Side-chain swaps in a minibinder against NrdR

The target is the transcriptional repressor NrdR from Desulfotalea psychrophila.

Target sequence: MKCPYCGHLDNKVIDSRINKDATITRRRRSCLACDQRFTTYERLEVMFPMLVKKDGRREAWDRHKLVVGIEKACEKRAVSRDKIDEFVDDIEHMLQDYGAKEISSSIVGEWVMERLPALDEVAYVRFASVYRQFKDVDEFMSELKNLLDARGGGDD

Starting binder: GEKDELRRILKLLKDASKGMPEKKDRKFKRKAEAVERELEKAETKEEIRAVKEKQLALLKIFASFFKPYKGYFQ

Computed backbone of the complex, before any changes:
């Protein structure tokens, strides 16, 4: 790490602290040439593919946008924030494993649609009302029939 | 049967309306109850299809309340 005061490359760590969730390490360093002290931060580099929208526009992945959408779909449902975070963590894991620099936003939307019934069936129905622009009743019935069959016989 | 599936879908739609403001939830539920009465009386394929179309119209009412998703995956 280059010293910000004199440019020397060698330094020693004199103090290290980890934040509460253990995702960032703050290190106090002393330059071995000029003895000036400076602070560095270390975090895991996480790389997500860029989203490619239907219009061809590219957008950086934004976890917050998905969390807000799931929270809205879960409004007045007994779904904890921890469960929503776990759901979004799973989607981000799939993004990291995708293995390409870019991904169609529609593919990510399908991942969400596929997994949302396990989080909450009502949230799924609310999400589908926006995500699926059903053009006819046959598409609508097929989609919801699959949801009902996945429950193993309508246990509610 | 096909009617049983439509009953379960209608129950899901009524459960989904609970996230709406109370006045809109009551209005939605009145519409859903009318569809439920049509479902129970329906005998022909045309009558059943009419019920399916009304259930789709009920689903589309939710779009305005969940709009934040609308553009993210498009």
């Amino acid at each position: 790490m280059k010293c910000p005061y004199c440019g020397h490359l060698d330094n020693k760590v004199i103090d290290s602290r980890i934040n509460k969730d253990a995702t960032i390490t703050r290190r106090r360093r002393s330059c071995l040439a000029c003895d000036q002290r400076f602070t560095t931060y270390e975090r895991l580099e996480v790389m997500f593919p860029m989203l490619v929208k239907k219009d061809g526009r590219r957008e950086a992945w934004d976890r917050h946008k998905l969390v807000v959408g799931i929270e809205k779909a879960c409004e007045k449902r007994a779904v904890s924030r921890d469960k929503i975070d776990e759901f979004v963590d799973d989607i981000e894991h799939m993004l990291q494993d995708y293995g390409a620099k870019e991904i169609s936003s529609s593919i990510v939307g399908e991942w969400v649609m596929e997994r949302l019934p396990a989080l909450d069936e009502v949230a799924y129905v609310r999400f589908a009302s926006v995500y699926r622009q059903f053009k006819d009743v046959d598409e609508f019935m097929s989609e919801l029939k699959n949801l009902l069959d996945a429950r193993g016989g309508g246990d509610d | 049967g096909e009617k049983d599936e439509l009953r379960r879908i209608l129950k899901l739609l009524k459960d989904a309306s609970k996230g709406m403001p109370e006045k809109k939830d009551r209005k939605f539920k009145r519409k859903a109850e009318a569809v439920e009465r049509e479902l129970e009386k329906a005998e022909t394929k045309e009558e059943i299809r009419a019920v399916k179309e009304k259930q789709l119209a009920l689903l589309k009412i939710f779009a305005s309340f969940f709009k934040p998703y609308k553009g993210y995956f498009q």

Every structure and binding effect here comes from a prediction, so each is a plausible estimate and none is a measurement.

The first step swaps G19->E in helix 1 of the binder, and predicted binding is weaker. The glycine only grazes target E75, K76 and R126. The glutamate rests against R126 but also brings its negative charge close to E75, and that repulsion probably outweighs the added contact. The starting design remains the parent, the best variant so far and the one the next step builds on.

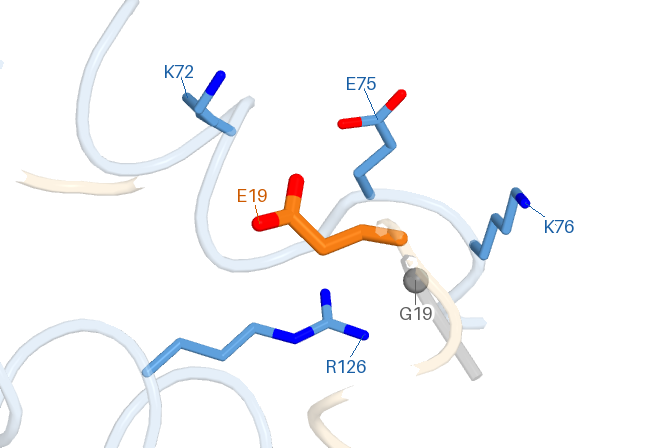
G19->E beside target E75, K76 and R126, with the old side chain gray, the new one orange and target residues blue. Dashes in these pictures mark polar contacts in a single prediction; the description keeps to bonds found in a majority of the models.

Next comes R49->E/K52->E in helix 3, which leaves predicted affinity about the same. Binder R49 lies against target V137 and forms a salt bridge with D138, whereas E49 has no steady partner. At position 52, the lysine's contacts with target V137 and M141 give way to a salt bridge with K145. One ion pair may simply compensate for the other, and the parent stays.

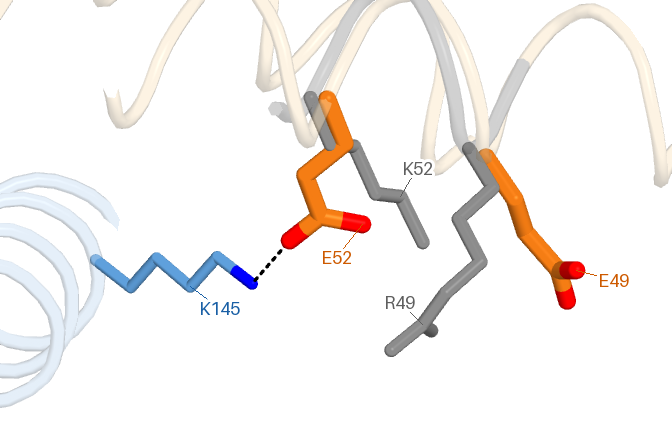
R49->E/K52->E with target K145, the old binder superimposed on the new pose.

With R49->K/Y72->I, the binder is predicted to bind more weakly. K49 keeps the positive charge but loses hold of target V137 and D138. In the binder's C-terminal loop, Y72 sits against target L51, W61 and K65 and hydrogen-bonds to the backbone of D62; isoleucine retains only the main-chain bond to target K53. Both sites lose contacts, so the cost cannot be assigned to either, and neither swap is kept.

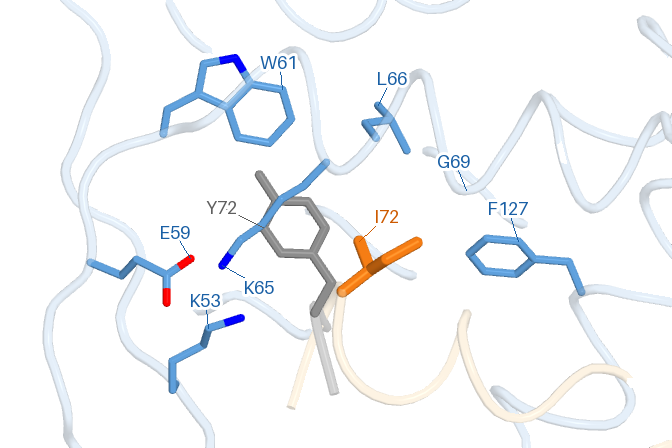
Y72->I among target K53, W61, K65 and L66.

E53->V, in helix 3, makes no real difference to predicted binding. Glutamate and valine both touch target V137, which suggests that the glutamate's methylene groups already supply what this contact needs. The parent keeps E53.

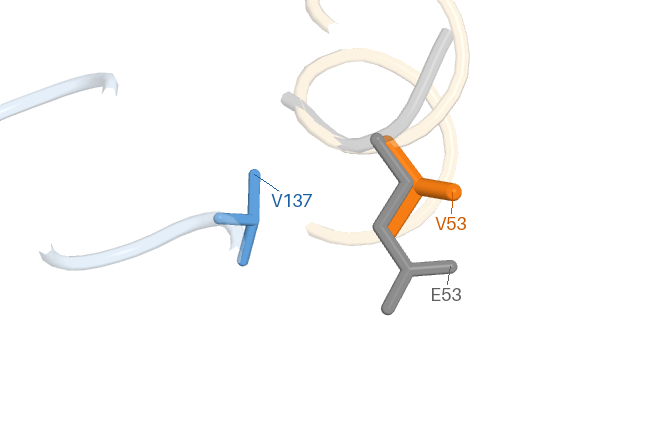
E53->V next to target V137.

The pair L13->A/K52->R is strongly disfavored by the calculation and is dropped. In the parent, L13 of helix 1 only brushes target V125, while K52 lies along target V137 and M141. The variant cannot be placed reliably on the target, so there are no new contacts to read. Trimming the leucine might loosen the binder's own fold, or the arginine might fit poorly, but this step cannot separate the two.

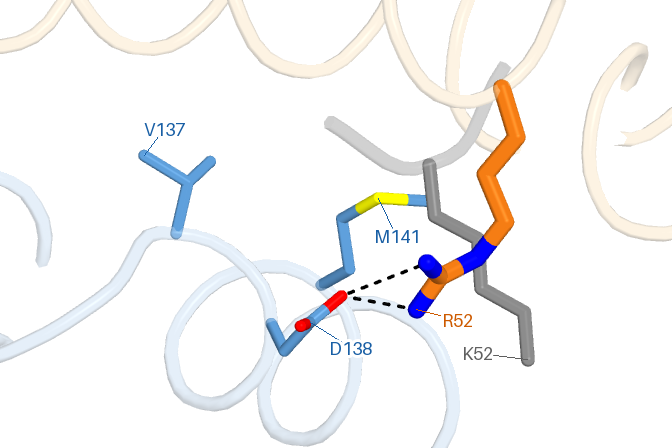
K52->R with target V137, D138 and M141.

After L59->V/Y72->E, predicted affinity decreases sharply, and again there is no trustworthy bound structure. Binder L59, in helix 3, occupies a largely nonpolar patch formed by target V125, S129, F134 and F140. Valine is shorter and less comfortable in a helix, while glutamate at 72 puts a charge where a ring met target L51 and W61. Either could contribute, and the parent is unchanged.

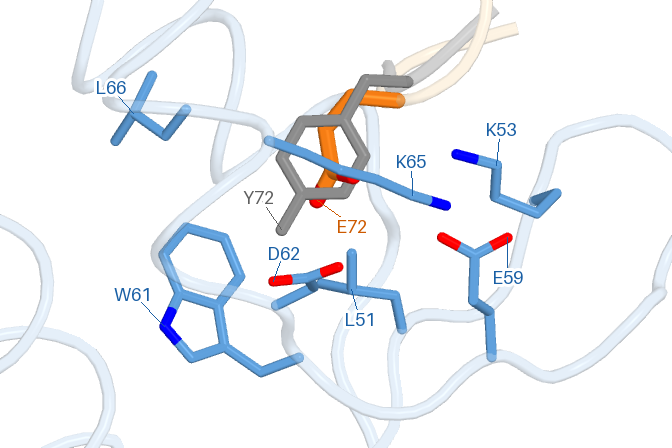
Y72->E with target L51, W61, D62 and K65.

Y69->T, near the end of helix 3, is predicted to bind about as tightly as the parent. Threonine still reaches target G69 and F127, but gives up the tyrosine's contact with I70 and the hydrogen bond to its backbone. Those interactions apparently add little here. The swap is not carried forward.

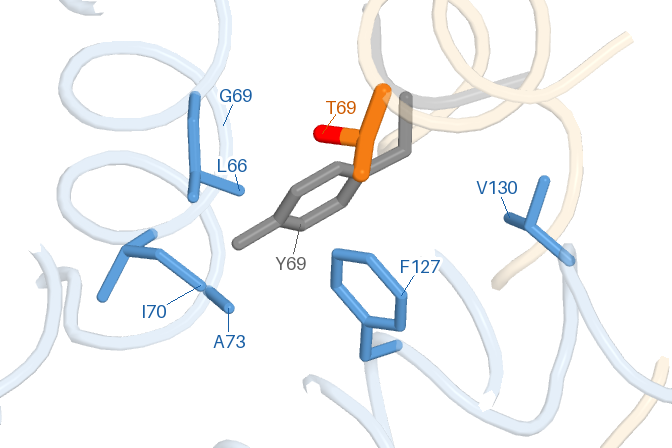
Y69->T facing target G69, I70 and F127.

The next step is L59->F, and predicted binding is much stronger. The phenylalanine keeps the leucine's partners, target V125, S129, F134 and F140, and also reaches A128. The likely explanation is that a larger, flat side chain fills this patch more completely and suits the aromatic rings lining it. Helix 1 adjusts too: binder R8 gains a salt bridge with target D149 and binder L12 meets target E121 and V122, while binder I9 loses target M141 and L148. This variant becomes the parent.

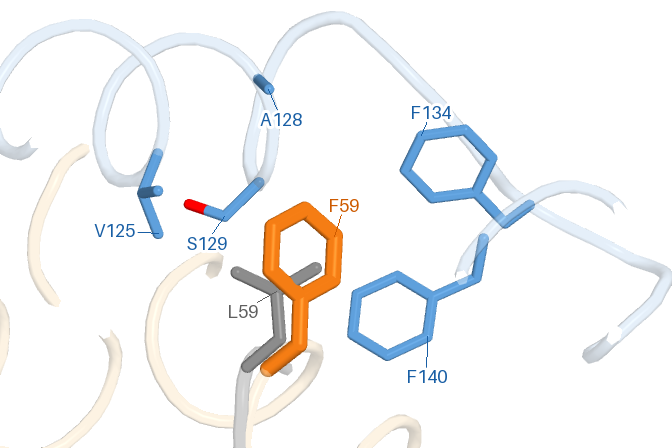
L59->F against target V125, A128, S129, F134 and F140.

On that background, E5->Q/F59->S makes predicted binding far weaker, with no dependable pose. Glutamine removes the charge with which binder E5, in helix 1, pairs with target K145. Serine is small and polar and would leave the patch around target F134 and F140 mostly unfilled. The previous step makes position 59 the likelier cause, though this one does not isolate it. The parent retains E5 and F59.

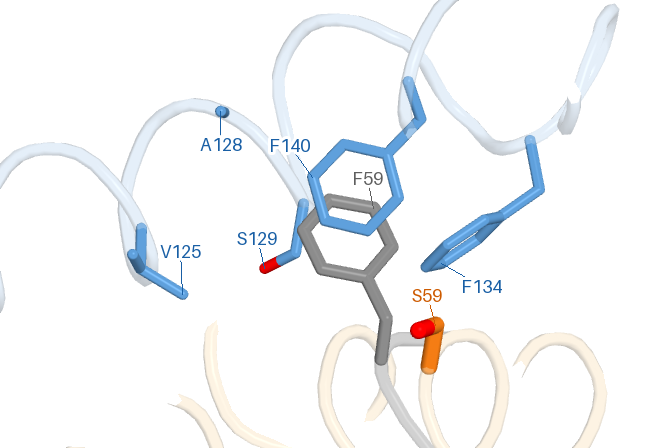
F59->S with target V125, A128, S129, F134 and F140.

For A63->G in helix 3, the calculation shows no clear preference. Alanine and glycine both make only glancing contact with target S129 and V130, so the methyl group seems to do little at the interface. The parent stays as it is.

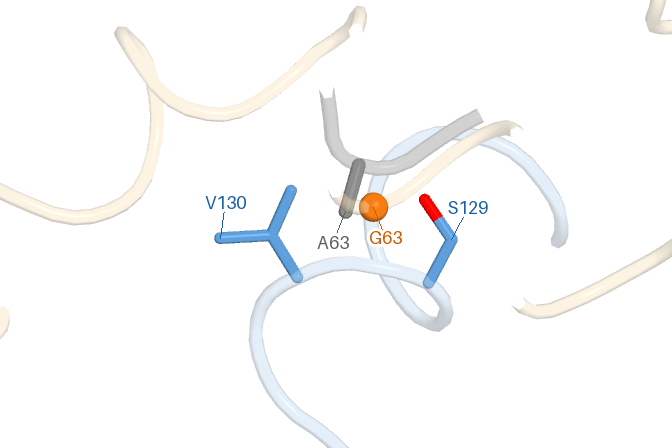
A63->G beside target S129 and V130.

Swapping R8->K in helix 1 leaves predicted affinity essentially level. Lysine still leans on target L148, but lacks the arginine's hydrogen bond to that backbone and its salt bridge with D149. Such polar links often yield little when water competes for them, which may be the case here. R8 stays.

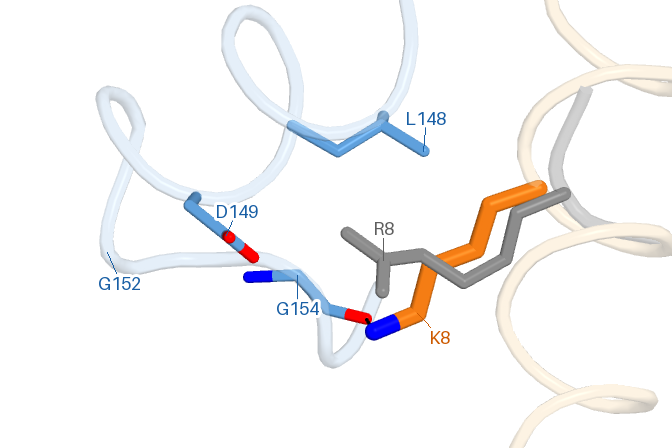
R8->K near target L148 and D149.

Back in the loop, Y72->S has little effect on predicted binding and is not adopted. Serine touches target K65 and hydrogen-bonds to its backbone, but loses the tyrosine's contacts with L51, W61 and L66 and the bonds to K53 and D62. The contacts do not explain why so much can go so cheaply. In this parent at least, the ring is dispensable, which cautions against blaming its loss alone for the earlier paired results.

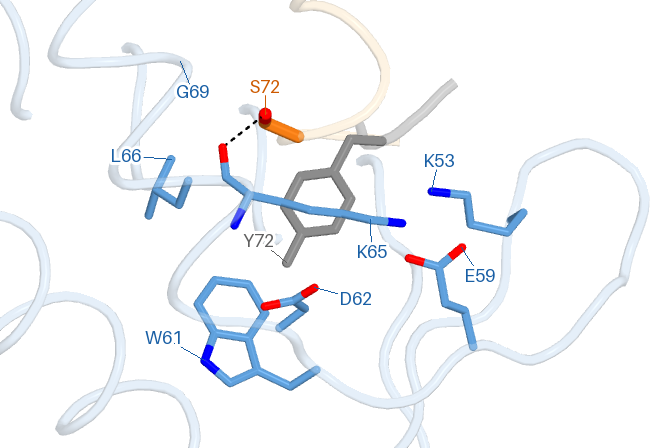
Y72->S among target K53, W61, D62, K65 and L66.

The variant A16->R/F66->I is predicted to bind much more weakly, and its placement on the target is uncertain. Both original residues engage target R126, A16 from helix 1 through a main-chain hydrogen bond and F66 from helix 3 through side-chain contact. Arginine at 16 would bring bulk and a like charge toward R126, and isoleucine would take away the ring beside it. Disturbing this shared site is a reasonable guess at the cause, though neither swap is tested alone. Both are discarded.

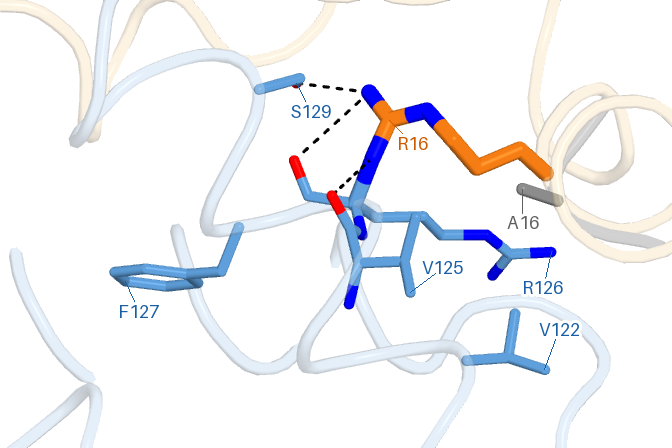
A16->R with target V122, V125 and R126.

With F62->L/A63->G in helix 3, predicted affinity increases, and the pair enters the parent. Leucine only skims target V125 and S129, where the phenylalanine made firm contact, while the backbone of binder G63 now hydrogen-bonds to S129. In helix 1, D15 picks up target V122, though L12 loses target E121 and V122 and R8 loses its salt bridge. Since A63->G alone changed little, the gain needs L62, by itself or together with the glycine. Perhaps the smaller side chains let the helix settle closer to target S129.

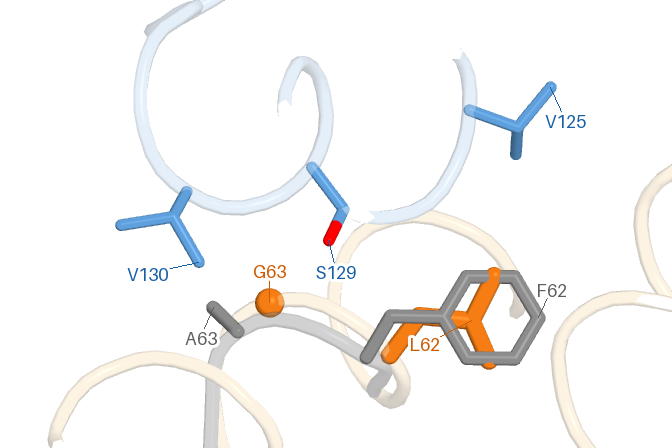
F62->L/A63->G opposite target V125, S129 and V130.

K70->L, at the end of helix 3, is favored by the calculation and is carried forward. The lysine touches target F127 and V130. Leucine keeps both, adds G69, K72, A73 and R126, and makes a main-chain hydrogen bond to Y131. The backbones of binder Y72 and F73 also gain bonds to target Y131, and binder K67 meets target V130. A nonpolar site flanked by the target's K72 and R126 plausibly suits leucine better than another positive charge, and filling it may help seat the loop.

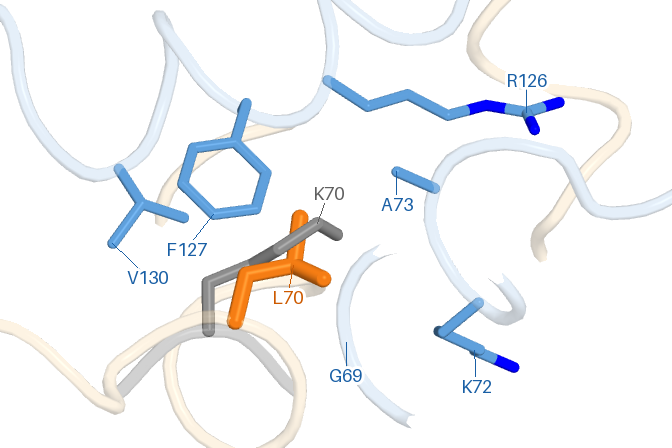
K70->L amid target G69, K72, A73, R126, F127 and V130.

In helix 1, E5->R/D15->S leaves predicted binding much as it was, so the parent stands. R5 trades the salt bridge with target K145 for one with D156, while staying near the like charge of K145. S15 reproduces the aspartate's contact with target V122 and its main-chain bond to R126, so the changes seem to balance out.

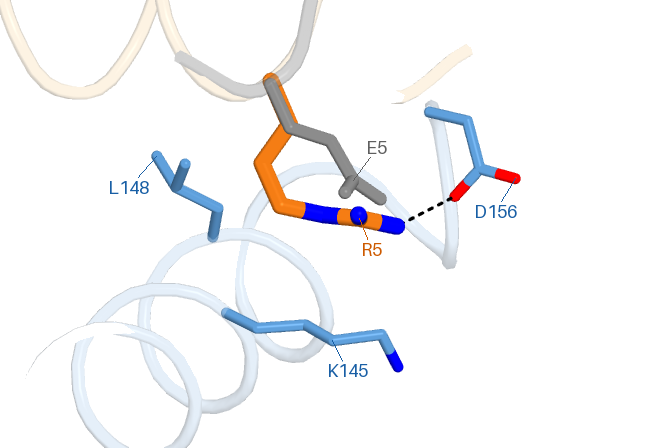
E5->R with target K145, L148 and D156.

The top-ranked variant of the series carries L59->F/F62->L/A63->G/K70->L. It is predicted to bind far more tightly than the start, and its interface is modelled with confidence.

Final binder: GEKDELRRILKLLKDASKGMPEKKDRKFKRKAEAVERELEKAETKEEIRAVKEKQLALFKILGSFFKPYLGYFQ

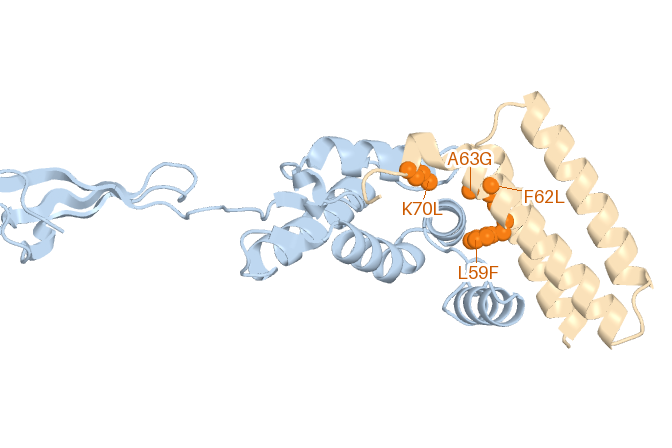
The final complex, with the target pale blue, the binder pale orange and the side chains that differ from the start as orange spheres.

Against NrdR, the predictions favor well-fitted nonpolar side chains on binder helix 3: phenylalanine at 59 for the patch around target A128, F134 and F140, and leucine at 70 beside target A73, F127 and V130. Between them they prefer less bulk, with leucine at 62 paired with glycine at 63. In the final model, binder A16 and F66 hold target R126, helix 1 runs along target M141, L144 and L148, and binder F73 nestles among target W61, L66, F127 and Y131, although F73 is never varied. The calculation is largely indifferent to the single swaps tried at 8, 53 and 69, to serine at 72, and to reshuffled salt bridges around target K145. It disfavors an acid at 19 next to target E75, as well as R49->K/Y72->I. The largest predicted losses come with L13->A/K52->R and with pairs that shrink position 59 or alter both 16 and 66, so those combinations are the ones to avoid.